Interviewer: The starting design is an antibody Fv against a PemK/MazF family toxin from Micrococcales.

Target: MRAVPNNVAENGDVYRVHRDATLDGDDTKTSRPVVCVSMSPHDPVAWKGLPRITTTSMPGDLPSPATPDMPFTRDGHWTLRFLRAVRKDLTGDPALCSFLGTLSEPAKTEALKYYRGRNGTAAG

Starting design: VH: EVQLVQSGAEVKKPGESLRISCKGSGYNFAGNFISWVRQMPGKGLEWMGRILPSSSIINYSPSFQGHVTLSADKSISTAYLQWSSLKASDTAIYYCARDSVKSTTYKISWGQGTLVTVSS VL: DIQMTQSPSSLSASVGDRVTITCRASQSISNLLNWYQQKPGKAPKLLIYAASYLQSGVPSRFSGRLSGTDFTLTISSLQPEDFATYYCQQTGSAPLTFGQGTKVEIK

Predicted starting complex, target first:
Amino acid sequence: MRAVPNNVAENGDVYRVHRDATLDGDDTKTSRPVVCVSMSPHDPVAWKGLPRITTTSMPGDLPSPATPDMPFTRDGHWTLRFLRAVRKDLTGDPALCSFLGTLSEPAKTEALKYYRGRNGTAAG
Amino acid sequence: EVQLVQSGAEVKKPGESLRISCKGSGYNFAGNFISWVRQMPGKGLEWMGRILPSSSIINYSPSFQGHVTLSADKSISTAYLQWSSLKASDTAIYYCARDSVKSTTYKISWGQGTLVTVSS
Amino acid sequence: DIQMTQSPSSLSASVGDRVTITCRASQSISNLLNWYQQKPGKAPKLLIYAASYLQSGVPSRFSGRLSGTDFTLTISSLQPEDFATYYCQQTGSAPLTFGQGTKVEIK
């Protein structure tokens, strides 16, 4: 069990992320859950995360059912369609990011593989 | 081009109020943090706080909490630093600064500074 | 709050010297540290962000490294225009504290 992180997200961590904490800028919702799938000291300003969408699932999305171990009341899905770049320097600001928990296995490994599989096969 | 233009130098007496300004242009003012930084004569840089005008999110350094007020007016792209009662120890140069992150590129723009002199 | 201990407070060096300035954070801040140069009467200028990334337009003689909570700024061959005061700033957790500064003077 992981305590509330200061400003260092780890892979598998889920934050509710205010849209102003992201580099993408065009989310119509003020905030949404985002799972960290790429936290690297080689990324200068941001970590990468999959946003959780609860409306219409699309082909290629990763299912994220509501379970008791996460504060999700509705089934949803993680999606690469709106991959987020979340500012590392804002992750520790509770007005912009709040830690929701860390995905349990196997969901954590599935999320990381989902991200890695898409990046490893990027179209030429 | 991003520009931050600060209001002019001020000479005040202890106990007086003051509001100095920082006007931003050339970018989306409301969606970017403005930080305020103090530099006392011969001293280093001190972070005072920041404001995000779109959400009115404010972080204060504990050293300045309760002594200064940060605010912004989005309609004229202007951030403010305000004292209700100045002290002689408030004599300093005050900078505003705005950071911008696009993709992996980080930039920071600084105002020219506002000298505030508080003396009897 | 995170304390940044910057050293040395001043140093004297000659053109061509290798100069190293250190900041230590009181707790982990990942790579969330900026280095600034400030000349008298001017606003600070960003040199390095995220501990090691050189800002556009900054000469390649400037570099940054981190090891744990220890951060260094290195100027590989000091030039006349590099005589200034240098500051680190942690950017990971508000208040976004600066180091005390290092004045680099000509010998």

How does it sit?

Designer: The heavy chain (HC) covers the target's D20, R87 and the stretch from L90 to L96, with salt bridges from HC R50 to D93 and HC D99 to R87. The light chain (LC) meets N7, K88, D89 and the loop around P44. Numbering is sequential along each chain, and residues without a chain label are the target's. All structures and outcomes here are computed, so real binding may differ.

Interviewer: What does HC S55N + HC V101D + LC L32W do?

Designer: Predicted affinity decreases sharply, and no reliable pose emerges. HC V101 lies against L23, V45 and R87, and LC L32 against K88 and D89. Charge in the first, partly greasy site or bulk in the second may be costly, but the mutations aren't separated.

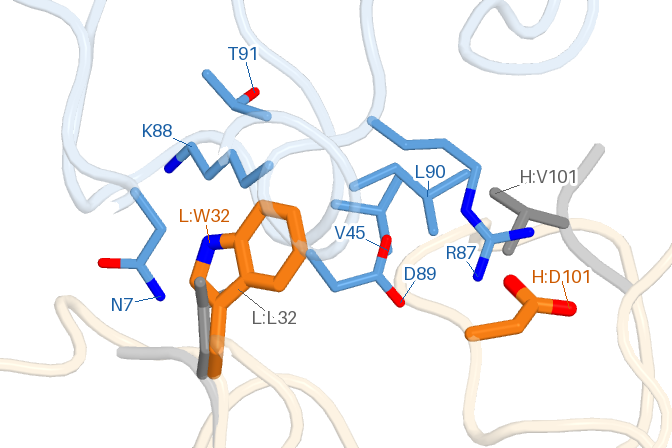
LC L32W and HC V101D overlaid on the earlier pose near V45 and R87 to L90, with old side chains gray, new ones orange and target residues blue. Here and below, any dashes link polar atoms that lie close in one sampled model; only those that persist from model to model count as bonds in the text.

Interviewer: And HC V101W + LC G92Y + LC S93D?

Designer: This mutant is far inferior by the score, with no dependable placement. Tryptophan may crowd the valine's site, while tyrosine could disturb the backbone hydrogen bond from LC G92 to N7.

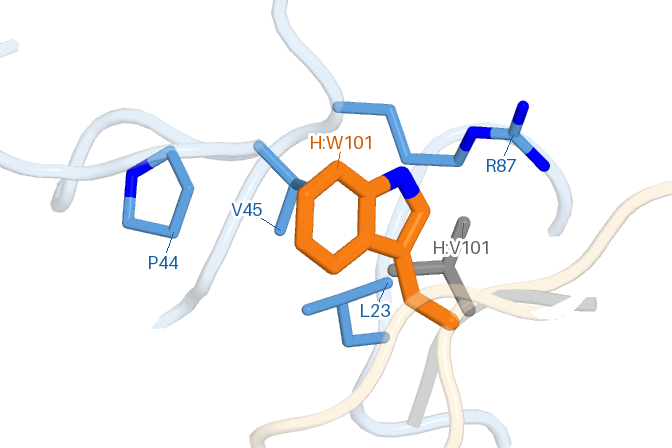
HC V101W overlaid on the earlier pose beside L23, P44, V45 and R87.

Interviewer: What about HC S54H?

Designer: The score is essentially unchanged. Histidine hydrogen-bonds to D20 just as serine does, apparently an even trade, although HC I57 gains contact with H18. The starting design remains the reference.

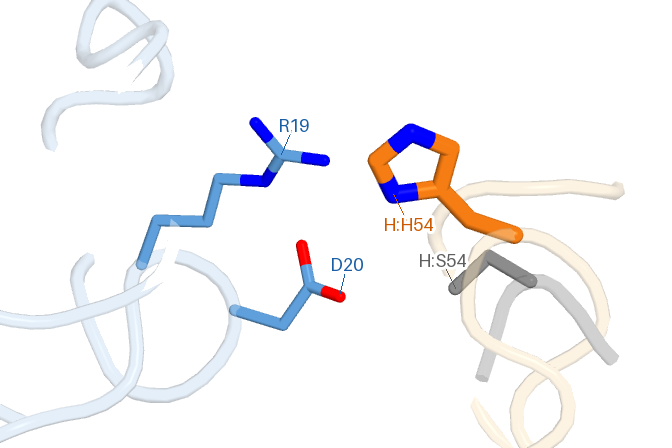
HC S54H beside R19 and D20.

Interviewer: How does LC N31F + LC A50I + LC T91K fare?

Designer: It is much inferior by the score, and its pose is uncertain. LC A50 rests on P44, LC N31 skims the same loop and LC T91 grazes D89. Enlarging all three may leave too little room.

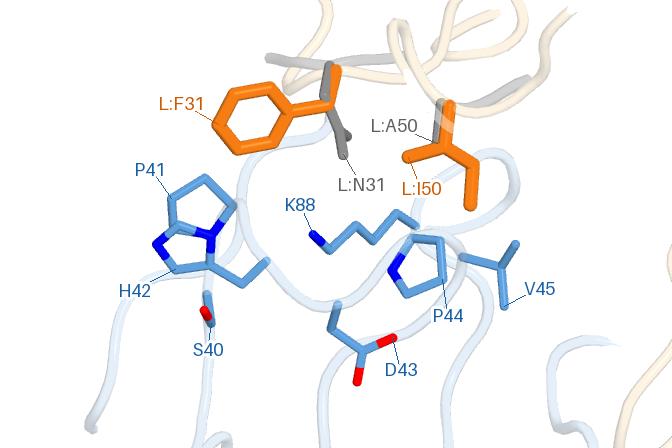
LC N31F and LC A50I overlaid on the earlier pose near S40 to V45 and K88.

Interviewer: And HC T104Y + LC N31R + LC L96Y?

Designer: Predicted affinity increases, and this becomes the reference. Threonine at HC 104 touches only P44, whereas the broad tyrosine ring covers H42, D43 and P44. LC Y96 hydrogen-bonds to the backbone of D89, which leucine's side chain cannot do. LC R31 finds no stable partner, and HC S54 loses its bond to D20. Either tyrosine could contribute to the gain.

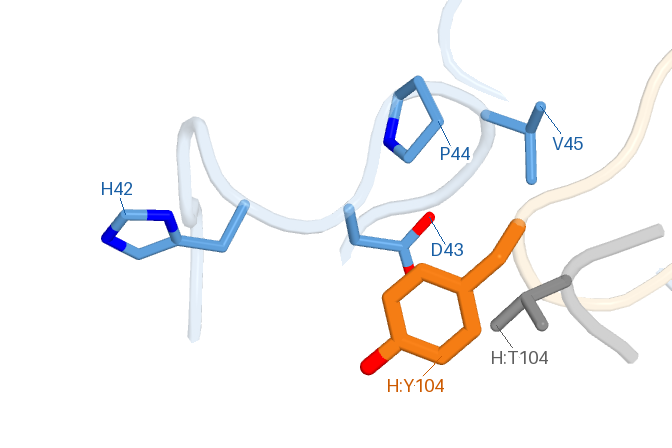
HC T104Y beside H42, D43, P44 and V45.

Interviewer: What happens with HC S55G + HC Y104K + LC S28D?

Designer: Predicted affinity decreases steeply, leaving no trustworthy pose. The two serines hardly reach the target, so losing the ring over H42 to P44 is the likeliest cause, though it isn't isolated.

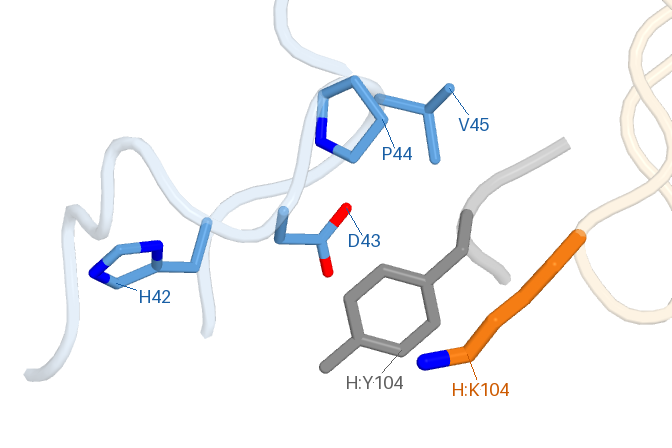
HC Y104K overlaid on the earlier pose beside H42 to V45.

Interviewer: And HC Y104T alone?

Designer: The reversion is far inferior by the score and has no clear pose. With LC R31 and LC Y96 present, the tyrosine matters greatly, probably because threonine covers less of the loop.

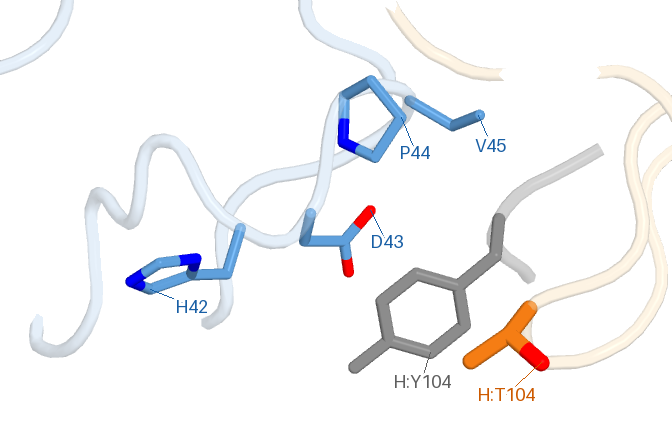
HC Y104T beside H42 to V45.

Interviewer: What comes of HC D99E + LC A50E + LC Y96A?

Designer: Predicted affinity holds about level, so the reference stays. LC E50 gains a salt bridge to K88 and a hydrogen bond to the V45 backbone. Meanwhile, HC E99 loses the R87 bridge, and LC A96 cannot reach D89. HC V101 exchanges its packing for a backbone bond to R87. Gains and losses may cancel.

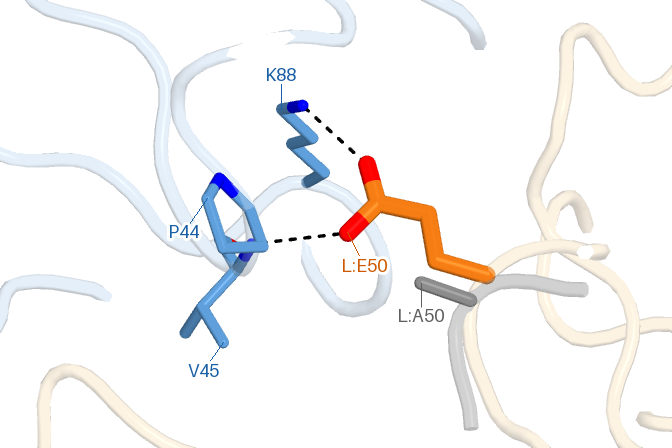
LC A50E beside P44, V45 and K88.

Interviewer: What about HC D99A?

Designer: Predicted affinity decreases greatly, and the pose becomes unreliable. Alanine removes the R87 salt bridge along with any repulsion from D89. The glutamate mutant also lacks that bridge, but keeps an acid and gains other contacts, so the charge near R87 may matter more than the exact pairing.

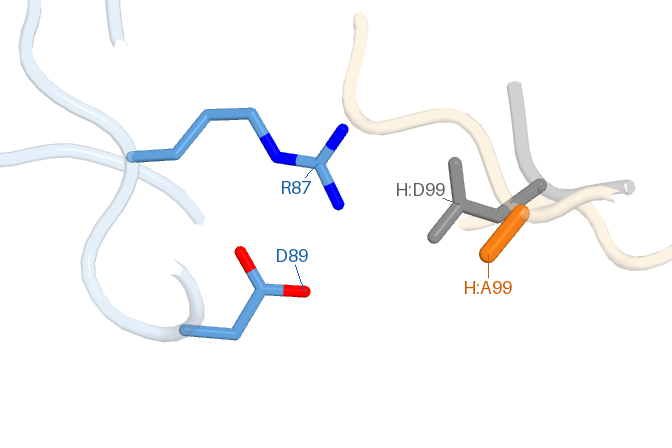
HC D99A overlaid on the earlier pose near R87 and D89.

Interviewer: And HC S54K?

Designer: It is superior by the score and becomes the reference. Serine now only brushes D20, while lysine forms a salt bridge with it. Reach and a full positive charge plausibly offer what serine and histidine do not. LC S93 also gains a hydrogen bond to N7.

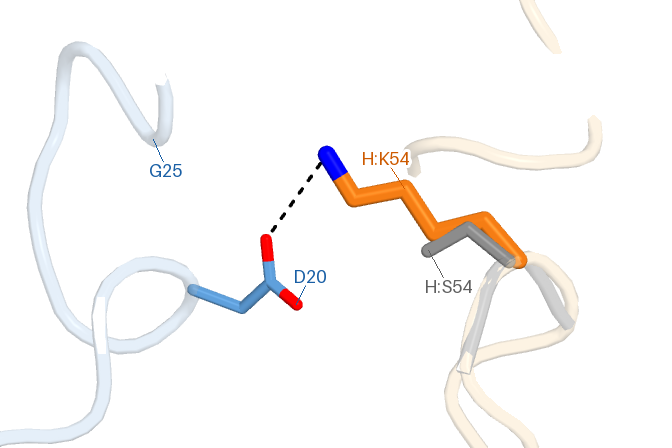
HC S54K near D20 and G25.

Interviewer: How does HC Y106P do?

Designer: Predicted affinity decreases. The tyrosine lightly touches V45, R87 and D89, and proline keeps none of this. HC V101 again trades packing for a backbone bond, as it does in the neutral glutamate mutant, so that alone doesn't explain the drop. Proline may constrain the CDR-H3 loop unfavorably.

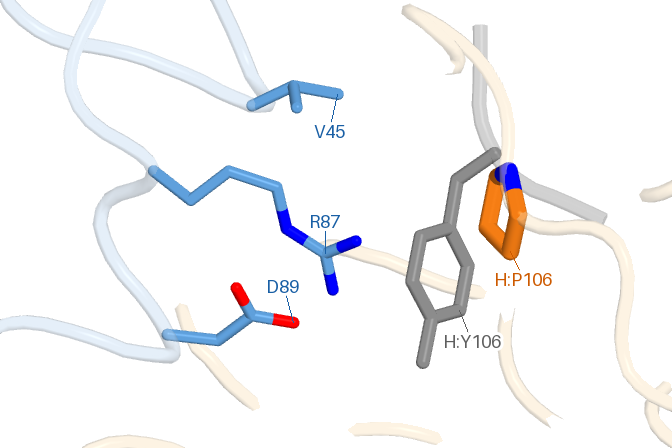
HC Y106P near V45, R87 and D89.

Interviewer: And HC S55T + LC R31K + LC L32F?

Designer: That is far inferior by the score, without a settled pose. In this reference, LC R31 lies against P41 and LC L32 against K88. Both mutants with a ring at LC 32 fare badly, hinting at crowding, but both carry other mutations.

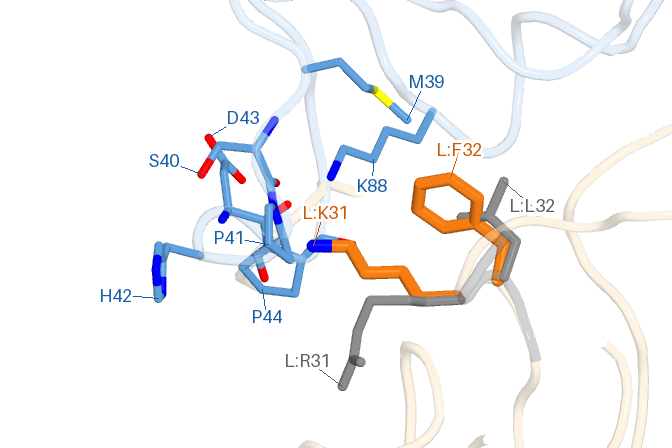
LC L32F and LC R31K overlaid on the earlier pose near M39 to P44 and K88.

Interviewer: What does HC V101W do by itself?

Designer: Predicted affinity decreases sharply. Tryptophan keeps V45 and R87, trades L23 for P44 and hydrogen-bonds to D89. However, HC Y104 loses D43, LC Y49 loses P44 and LC Y53 loses its bond to the P41 backbone. The large ring seems to unsettle its neighbors.

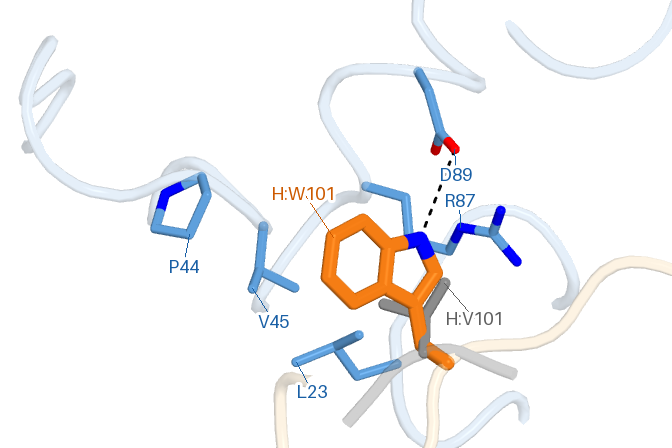
HC V101W among L23, P44, V45, R87 and D89.

Interviewer: And LC Y49E + LC Y53D + LC A94I?

Designer: The mutant is much inferior by the score, with no credible pose. Both tyrosines rest on P44, and acids would replace those rings with negative charge near D43. Isoleucine might also disturb the backbone bond between LC A94 and the target's G92.

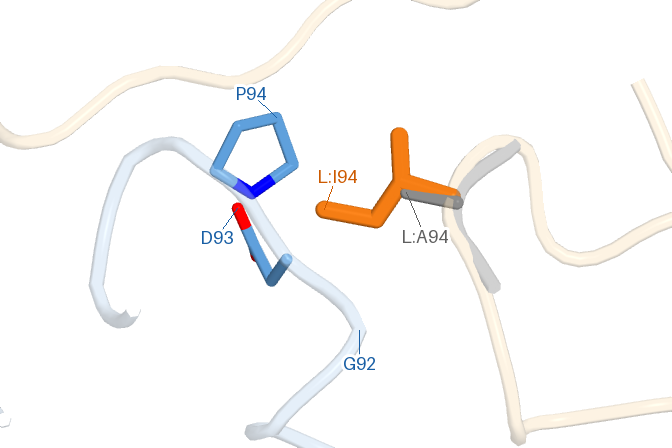
LC A94I overlaid on the earlier pose beside the target's G92, D93 and P94.

Interviewer: What about HC N32S + HC F33L + HC Y106L?

Designer: Predicted affinity increases, making this the reference. HC 32 has no lasting contact either way, HC L33 keeps L90 but gives up L96, and HC L106 grazes the same residues as tyrosine. HC V101 swaps packing for the R87 backbone bond, and HC K54 settles against D20, though near the positive R19. These contacts don't clearly explain the gain.

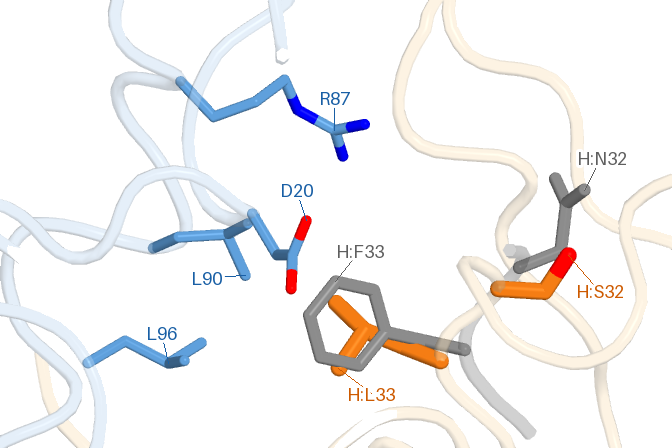
HC F33L and HC N32S near D20, R87, L90 and L96.

Interviewer: Which design is best overall?

Designer: That one, far superior to the start by the score, with a confidently predicted interface. It carries HC N32S + HC F33L + HC S54K + HC T104Y + HC Y106L + LC N31R + LC L96Y.

Final design: VH: EVQLVQSGAEVKKPGESLRISCKGSGYNFAGSLISWVRQMPGKGLEWMGRILPKSSIINYSPSFQGHVTLSADKSISTAYLQWSSLKASDTAIYYCARDSVKSYTLKISWGQGTLVTVSS VL: DIQMTQSPSSLSASVGDRVTITCRASQSISRLLNWYQQKPGKAPKLLIYAASYLQSGVPSRFSGRLSGTDFTLTISSLQPEDFATYYCQQTGSAPYTFGQGTKVEIK

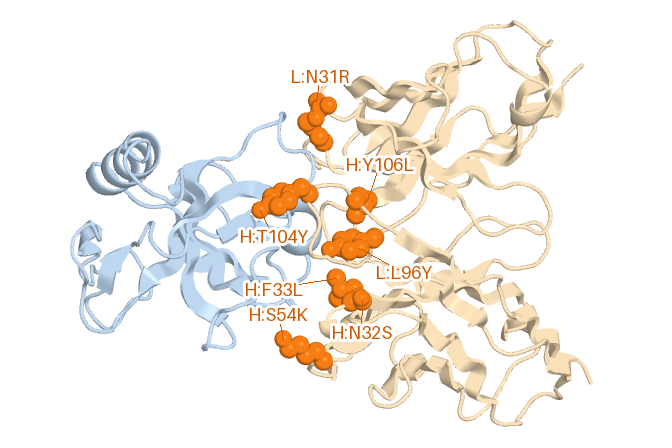
The whole final complex, with the target pale blue, the binder pale orange and side chains that differ from the start as orange spheres.

Interviewer: So what does this target want?

Designer: The predictions favor complementary charges: lysine at HC 54 for D20, arginine at HC 50 for D93 and an acid at HC 99 near R87. They favor tyrosines at LC 49 and LC 53 over P44, and at HC 104, which ends up against L23. Aliphatic side chains at HC 33, HC 57 and LC 32 cover L90, L96 and K88 respectively. LC Y96 offers a bond to the D89 backbone, though its own benefit is unproven.

The predictions disfavor tryptophan at HC 101, alanine at HC 99, threonine at HC 104 and proline at HC 106. On weaker evidence from combined mutations, they also disfavor rings at LC 32 and acids replacing the LC tyrosines over P44.